# A minibinder for a RES domain-containing protein

The target was a RES domain-containing protein from Acidobacteriota.

Target sequence: MRFWRICRRRYAAEAASGKGARLYGGRWNSRGLTVVYTSTSLALAAVETFVNLEPNLRPNDLVSIEGEIPEAVEIARVDVKALSANWHQTRDESLRRFGDDWVHAGEQVALLVPSVAIPGEWNLLLNPAHRDFSRINFREPQPFEFDLRMFK

Starting binder: NDDDEDEELEEMADKVEKLINKYKDKFTKASPEERKKVARKFLKEIQKLAAKHDPEEVFHGRSQLSLNYFPDPADAKEFISLVYFLKKNQ

Folding the sequences together gives this model.
């Protein structure tokens, strides 16, 4: 399975570390847990990055990092029916508990989670502490730019 | 990636998290007129952290934690923008 992560160039060397999620938490993890957030397409990664931009930042130093999980490696998937009916509307702490439980169980290196930004699309969480993490291939960072028309 | 550097960043992030949690509900519930006053109080406290830690990391952490911890991302973005505006006009 292929995946993409967009980040600032200054953080590219640490893109697989999960340091940002450990320091600041995320939708699917509490602070203190190491998780790498990725998307199942470059287009989805771009949308996820765009909707989470800080209001005062228009970065010109973004990179995209493509990776791949070998077919033989087991990947878990969130059952959307098990989530609350309004899971996509606000920052829901139940999503953090779900992700935390998945990390603590340590059964798979990766978890497919539904995208809030694009309904029907999937993001991919990676657990760097899992024994299969070393089997994930990360390609060299490539320069990434949004189309200028997105900012008008 | 030194253990001491990571511990310093974690300590800073803990302090910023506590400060965000102290102000997020006050800001969200405040009228548009009162939001500027709430943001000024926050700015005074976050600048004390910026005096003790790397200012760039403090304000980055403030932005990331606001986006993650405010119930409504629109309120988080307004808070971030207003704090930067007030900082610029000191």
């Amino acid at each position: 399975m292929r995946f993409w992560r967009i980040c600032r160039r200054r953080y590219a060397a640490e893109a697989a570390s999960g340091k940002g999620a450990r320091l600041y938490g995320g939708r699917w993890n509490s602070r203190g847990l190491t998780v790498v957030y990725t998307s199942t397409s470059l287009a989805l990664a771009a949308v996820e990055t765009f909707v989470n931009l800080e209001p005062n930042l228009r970065p010109n130093d973004l990179v995209s990092i493509e990776g791949e999980i070998p077919e033989a490696v087991e990947i878990a998937r969130v059952d959307v029916k098990a989530l609350s009916a309004n899971w996509h509307q606000t920052r829901d702490e139940s999503l953090r508990r779900f992700g935390d439980d998945w990390v603590h169980a340590g059964e798979q290196v990766a978890l497919l989670v539904p995208s809030v930004a694009i309904p029907g699309e999937w993001n991919l969480l990676l657990n760097p502490a899992h024994r299969d993490f070393s089997r994930i291939n990360f390609r060299e960072p490539q320069p990434f730019e949004f189309d200028l028309r997105m900012f008008k | 990636n030194d253990d001491d550097e990571d511990e310093e960043l974690e300590e800073m992030a803990d302090k910023v998290e506590k400060l965000i949690n102290k102000y997020k509900d006050k800001f969200t519930k405040a009228s548009p007129e009162e939001r500027k006053k709430v943001a000024r109080k926050f700015l005074k406290e976050i600048q004390k952290l910026a005096a003790k830690h790397d200012p760039e990391e403090v304000f980055h952490g403030r932005s990331q934690l606001s986006l993650n911890y405010f119930p409504d991302p629109a309120d988080a973005k307004e808070f971030i923008s207003l704090v930067y505006f007030l900082k610029k006009n000191q």

All complexes were modelled, and all binding outcomes were predicted from them rather than measured.

## Contacts with target Arg31, Arg10 and Tyr24

The first candidate carried the binder substitutions p.Asp6Gln, p.Glu17Gln and p.Leu65Tyr. Asp6 had formed salt bridges with target Lys19 and Arg22, Glu17 had paired with target Arg31, and Leu65 had rested against target Tyr24. For target binding, the set was predicted to be far inferior to the running best, the starting design. No reliable pose emerged. Lost charge pairing or crowding by tyrosine could have been responsible.

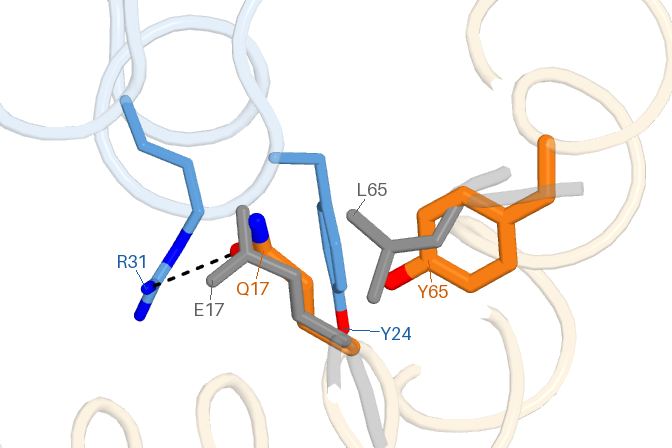
Substitutions p.Leu65Tyr and p.Glu17Gln near target Tyr24 and Arg31, with old side chains gray, new ones orange and target residues blue. Throughout, dashed lines are the polar contacts of just the one model drawn; some don't hold up in repeat predictions, and the text doesn't count them.

Next came p.Glu17Asp, p.Tyr69Phe and p.Tyr84His. Glu17 had paired with target Arg31, Tyr69 had grazed target Tyr24 and Arg31, and Tyr84 had lain against target Asn56. In this variant, modelled binding was far weaker than in the running best. Its placement was uncertain, though the shorter aspartate may have struggled to reach the arginine.

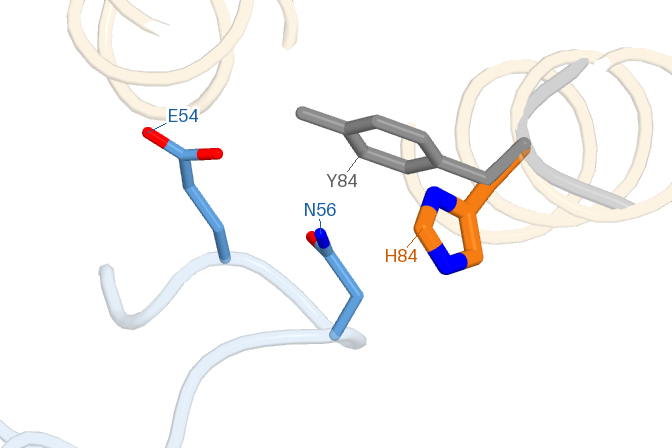
Substitution p.Tyr84His, overlaid on the earlier pose, near target Glu54 and Asn56.

The pair p.Glu56Asp and p.Ile80Lys shortened an acid that had bridged to target Arg10 and put a charge where isoleucine had met target Pro55. For predicted binding, it was very harmful. No dependable pose remained, perhaps because aspartate lacked reach or lysine suited the nonpolar proline poorly.

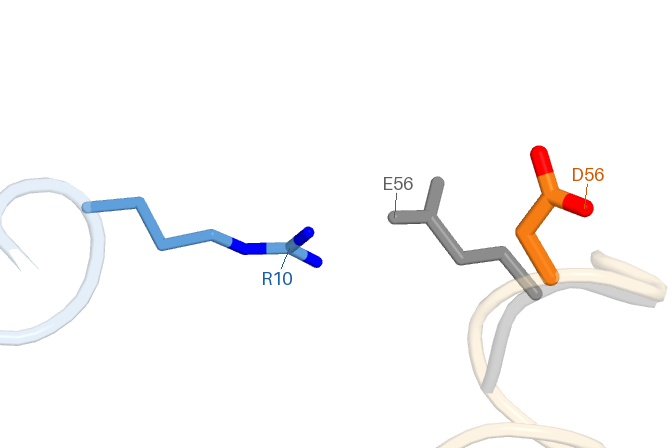
Substitution p.Glu56Asp, overlaid on the earlier pose, near target Arg10.

Substitutions p.Glu56Ser and p.Ile80Leu altered the same contacts, alongside p.Asn1Asp at a position with no steady partner. Against the target, this candidate was predicted to perform far worse than the running best. It too could not be placed reliably, suggesting a need for binder Glu56, although Ile80 had changed both times.

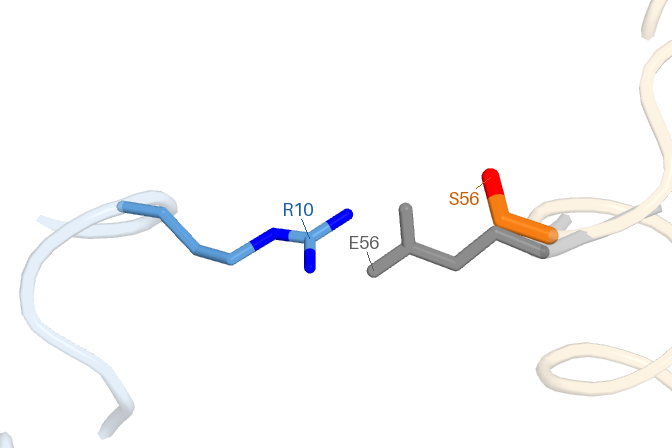
Substitution p.Glu56Ser, overlaid on the earlier pose, near target Arg10.

Another candidate combined p.Leu65Asn, at the contact with target Tyr24, and p.Lys77Arg, where lysine had hydrogen-bonded to the backbone of target Val51. Versus the running best, it was expected to be much the weaker binder. Its pose was unresolved. A polar amide was plausibly a poor replacement for leucine against an aromatic ring.

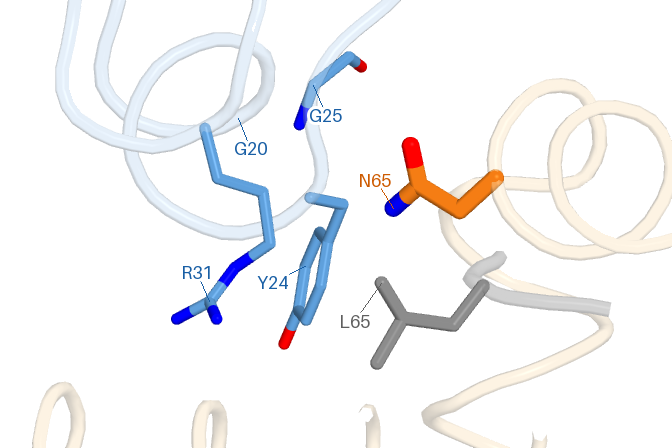
Substitution p.Leu65Asn, overlaid on the earlier pose, near target Tyr24, Gly25 and Arg31.

## Around target Arg91, Tyr24 and Gly25

In p.Glu5Arg with p.Pro71Lys, the glutamate had lacked a steady partner and the proline had brushed target Thr90 and Arg91. Once these were introduced, predicted binding became neither appreciably tighter nor weaker, and they were not kept. Binder Lys71 made a backbone-to-backbone hydrogen bond with target Arg91. Losses elsewhere, including binder Asp6's bridge to target Arg22, may have offset the gains.

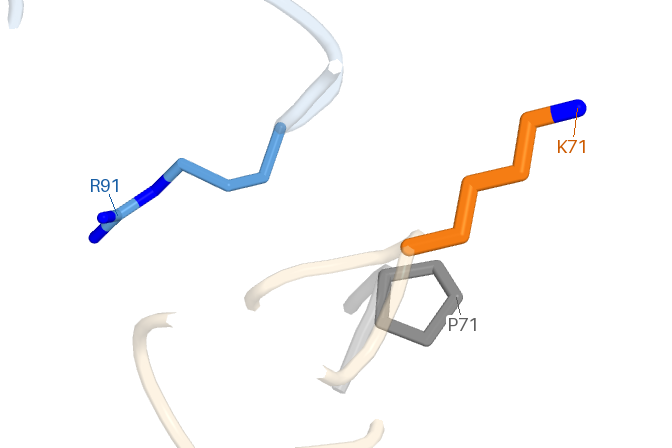
Substitution p.Pro71Lys near target Arg91.

The next candidate carried p.Asp14Leu, p.Gln64His and p.Asn68Gln. Asp14 had paired with target Arg31, Gln64 had touched target Tyr24, and Asn68 had hydrogen-bonded to target Arg96 and the backbone of target Tyr24 and Gly25. In predicted binding, the result was far inferior to the running best. Leu14 offered the arginine only packing, His64 stayed against the tyrosine, and Gln68 reached target Gly26 but lost target Arg96. The missing salt bridge was one plausible cause.

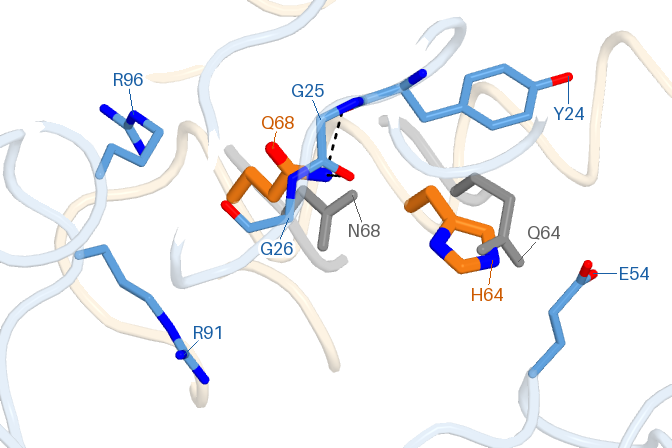
Substitutions p.Asn68Gln and p.Gln64His near target Tyr24, Gly25, Gly26 and Arg96.

Substitutions p.Glu17Gln, p.Glu56Trp and p.Leu65Met changed partners of target Arg31, Arg10 and Tyr24, respectively. The computed association was far weaker than in the running best. No trustworthy pose was found, possibly because acids facing the target's arginines had been removed.

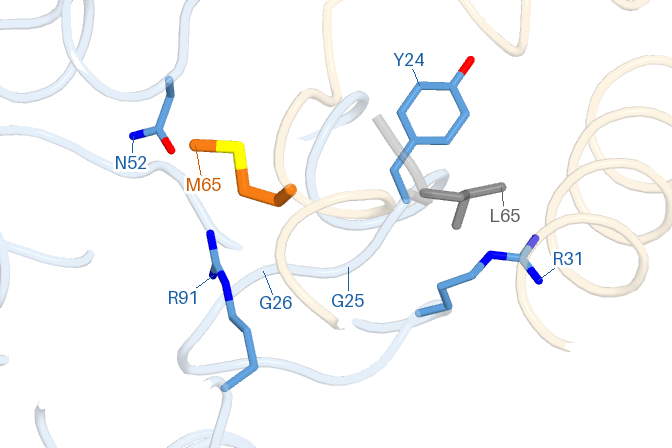
Substitution p.Leu65Met, overlaid on the earlier pose, near target Tyr24, Gly25 and Arg31.

Then p.Gln64Trp, p.Lys77Arg and p.Tyr84Met replaced residues touching target Tyr24, Val51 and Asn56, respectively. For modelled binding, the combination was severely harmful. The binder had no convincing placement. Tryptophan may have been too bulky, but p.Lys77Arg had also accompanied an earlier large loss.

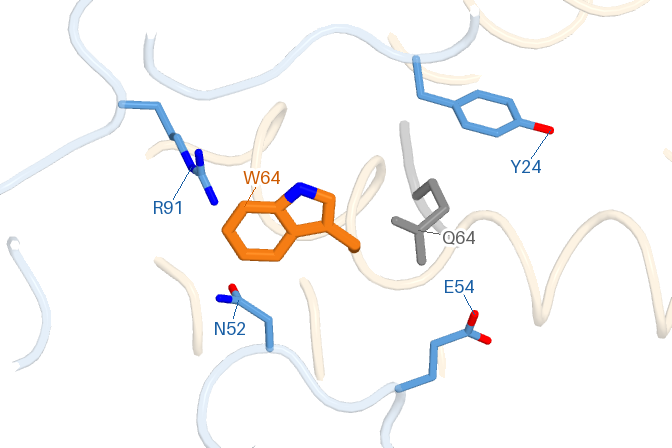
Substitution p.Gln64Trp, overlaid on the earlier pose, near target Tyr24, Asn52, Glu54 and Arg91.

## Target Glu54 and the stretch from Lys19 to Gly32

The pair p.Ser63Asn and p.Tyr84Phe altered a hydrogen-bond partner of target Glu54 and the ring against target Asn56. The candidate performed about on par with the running best in the predictions and was not retained. Both contacts survived, suggesting that the tyrosine hydroxyl was dispensable here.

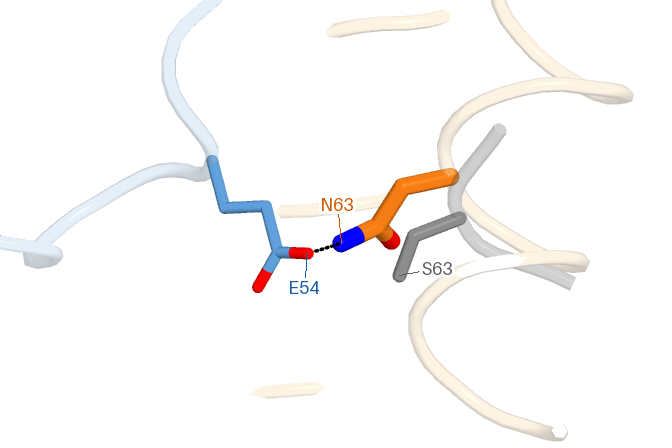
Substitution p.Ser63Asn near target Glu54.

In the binder's first helix, p.Asp6Thr and p.Leu9His replaced the acid bridging target Lys19 and Arg22 and the leucine against target Leu23. Versus the running best, this was predicted to be the weaker binder. Thr6 had no lasting contact, while His9 kept the packing and hydrogen-bonded to target Lys19. That bond probably could not make up for the salt bridges.

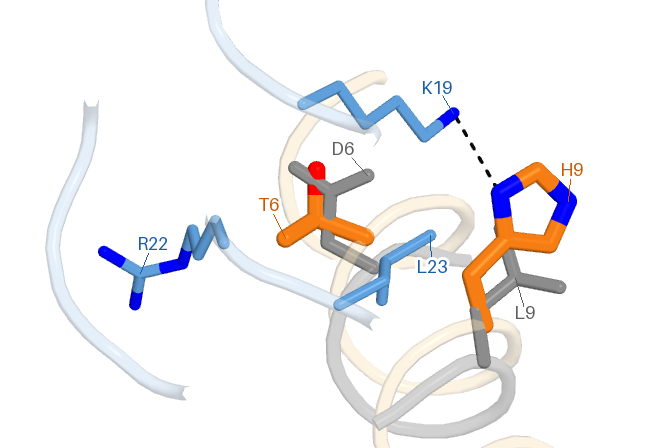
Substitutions p.Leu9His and p.Asp6Thr near target Lys19, Arg22 and Leu23.

Substitutions p.Glu10Tyr and p.Leu65Ile changed an acid paired with target Arg22 and the leucine on target Tyr24. With both in place, expected affinity was essentially unchanged, and neither was kept. Tyr10 lay against target Arg22, Leu23, Arg31 and Gly32, Ile65 preserved the ring contact, and binder Glu7 took up a bridge to target Arg22. New packing and a neighbouring acid apparently compensated for the lost charge.

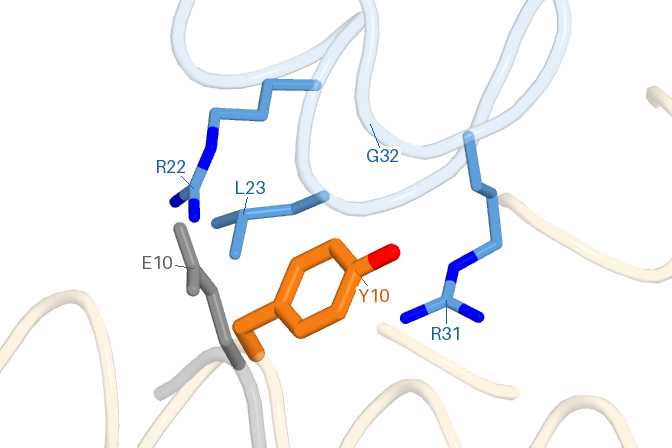
Substitution p.Glu10Tyr near target Arg22, Leu23, Arg31 and Gly32.

Next, p.Glu17Gln and p.Asn68Leu altered a salt bridge to target Arg31 and the hydrogen bonds to target Tyr24, Gly25 and Arg96. In computed binding, they made the candidate inferior to the running best. Gln17 still hydrogen-bonded to the arginine, but without a charge, and Leu68 merely rested against target Gly25 and Gly26. Either loss could have mattered, since a leucine side chain cannot satisfy polar backbone groups.

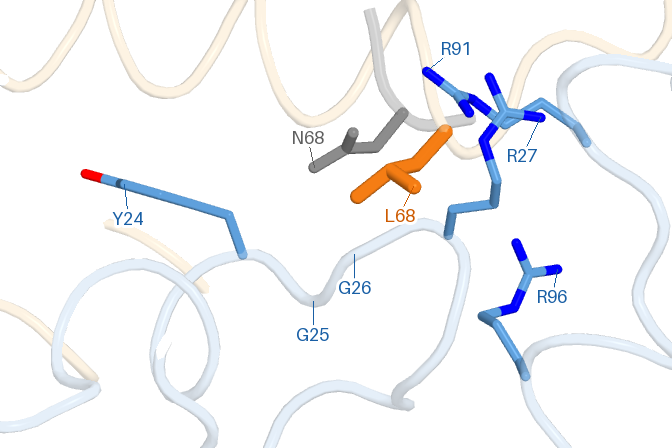
Substitution p.Asn68Leu near target Tyr24, Gly25, Gly26 and Arg96.

## The binder's third helix and its surroundings

In p.Leu67Arg with p.Pro71Lys, the leucine had only skimmed target Asn52, and the proline target Thr90 and Arg91. Predicted binding was stronger than in the running best, and this candidate took its place. Arg67 lay against target Asn52 and hydrogen-bonded to its side chain and backbone, while the backbones of both new residues bonded to target Arg91. Some contacts went, including binder Lys77's bond to target Val51. Since p.Pro71Lys had brought no gain alongside p.Glu5Arg, the long, hydrogen-donating arginine seemed the likelier contributor, though it was never tried alone.

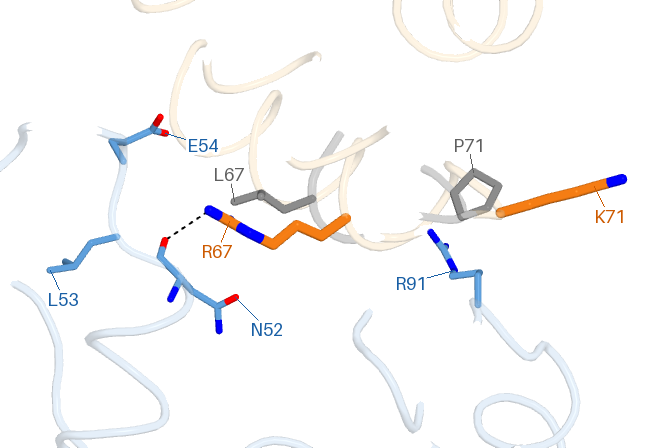
Substitutions p.Leu67Arg and p.Pro71Lys near target Asn52 and Arg91.

On this background, p.Ile20Val changed a residue without steady target contact, and p.Gln64Met one against target Tyr24. For predicted binding, the pair was inconsequential, and it was dropped. Met64 kept the contact, suggesting that a flexible chain served here without an amide.

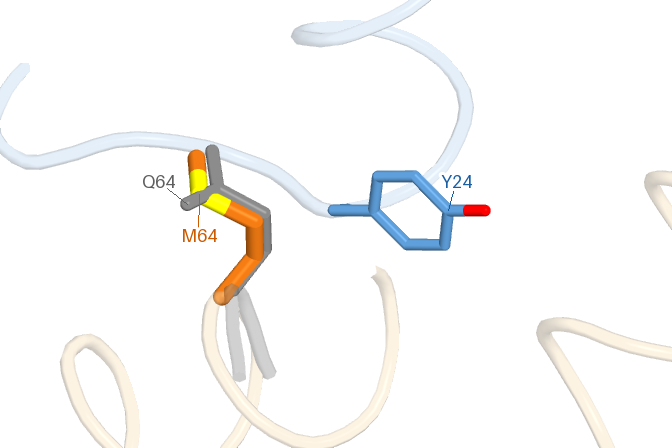
Substitution p.Gln64Met near target Tyr24.

Substitutions p.His60Met and p.Ser81Phe replaced residues resting on target Tyr24 and Pro55, respectively. Against the target, the modelled candidate performed worse than the running best. Phe81 retained its contact, but Met60 only grazed the target, and binder Glu57 lost its hydrogen bond to target Tyr24. Disturbance of such neighbouring contacts may have contributed.

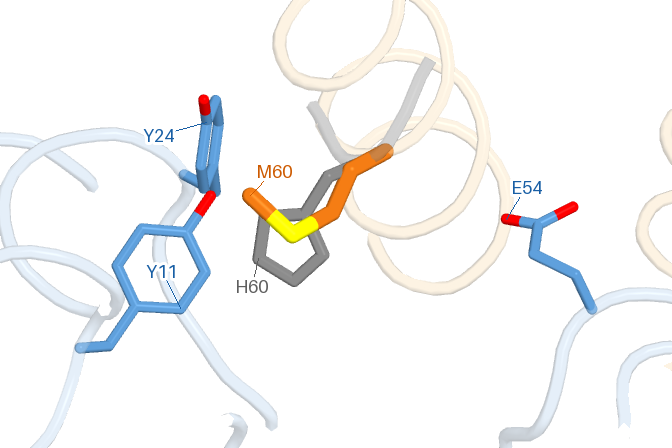
Substitution p.His60Met near target Tyr11, Tyr24 and Glu54.

Another candidate combined p.Glu8Arg, p.His53Tyr and p.Tyr69Met. Tyr69 had lightly touched target Arg31, and the others had lacked steady partners. It was predicted to be a stronger binder than the running best and replaced it. None of the new residues engaged the target steadily, and binder His60 and Ser81 lost their packing, so the contacts did not explain the gain.

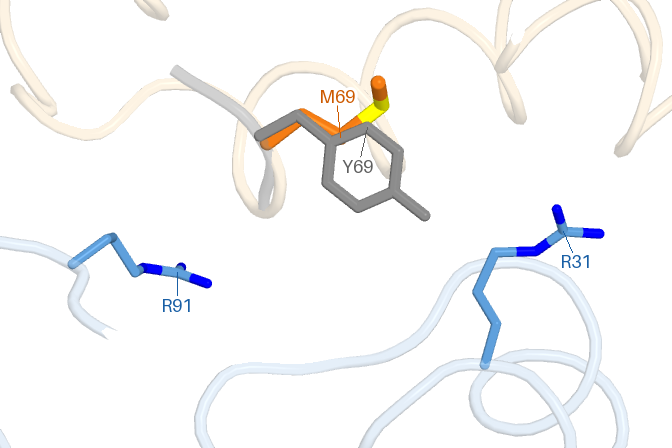
Substitution p.Tyr69Met near target Arg31 and Arg91.

The pair p.Lys29Ala and p.Ser63Asn changed a lysine with no steady target contact and the serine bonded to target Glu54. Once they were introduced, predicted binding became far weaker, and they were discarded. The pose shifted, Asn63 only brushed target Asn52, and binder Gln64 and Leu65 left target Tyr24. Because p.Ser63Asn had been tolerated earlier, the altered background or the accompanying substitution probably mattered.

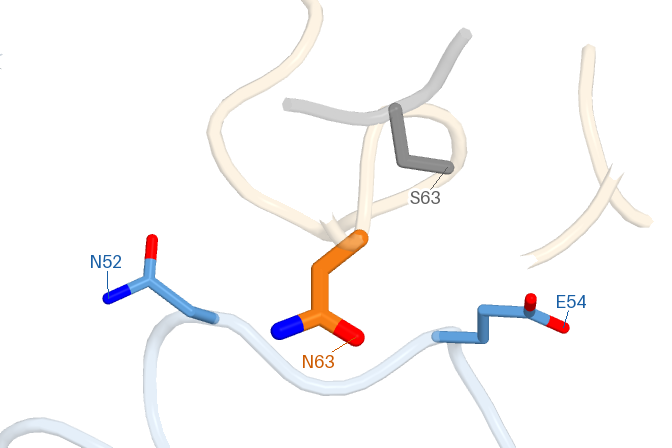
Substitution p.Ser63Asn near target Asn52 and Glu54.

## The whole interface

The overall best design carried p.Glu8Arg, p.His53Tyr, p.Leu67Arg, p.Tyr69Met and p.Pro71Lys. Its interface was confidently modelled, and its predicted binding was far better than the starting design's.

Final binder: NDDDEDERLEEMADKVEKLINKYKDKFTKASPEERKKVARKFLKEIQKLAAKYDPEEVFHGRSQLSRNMFKDPADAKEFISLVYFLKKNQ

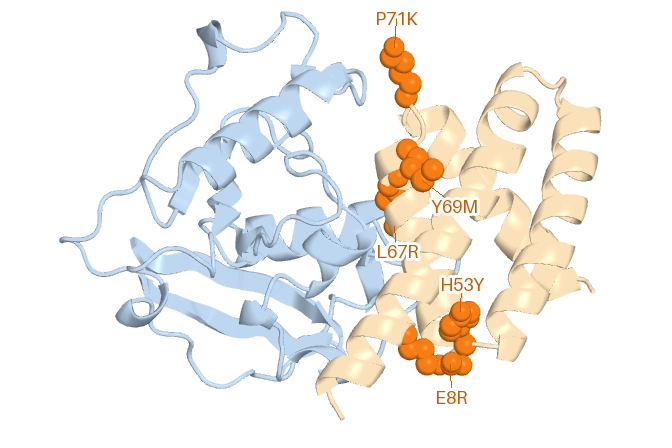
The final complex, with the target pale blue, the binder pale orange and side chains that differ from the start as orange spheres.

The predictions favored acids facing the target's basic residues: binder Asp6 at target Lys19, Asp14 and Glu17 at target Arg31, and Glu56 at target Arg8 and Arg10. They also favored covering target Leu23 and Tyr24 with binder Leu9, Ala13, glutamine or methionine at position 64, and leucine or isoleucine at 65. The preferred hydrogen-bonding side chains were binder Ser63 for target Glu54, Arg67 for target Asn52, and Asn68 for the backbone of target Tyr24 and Gly25.

Substitutions always came in groups, so single-position lessons remained inferences. Within that limit, the predictions argued against shortening or neutralizing those acids, placing aromatic rings at binder positions 64 or 65, putting a small polar residue at 65, and replacing binder Asn68.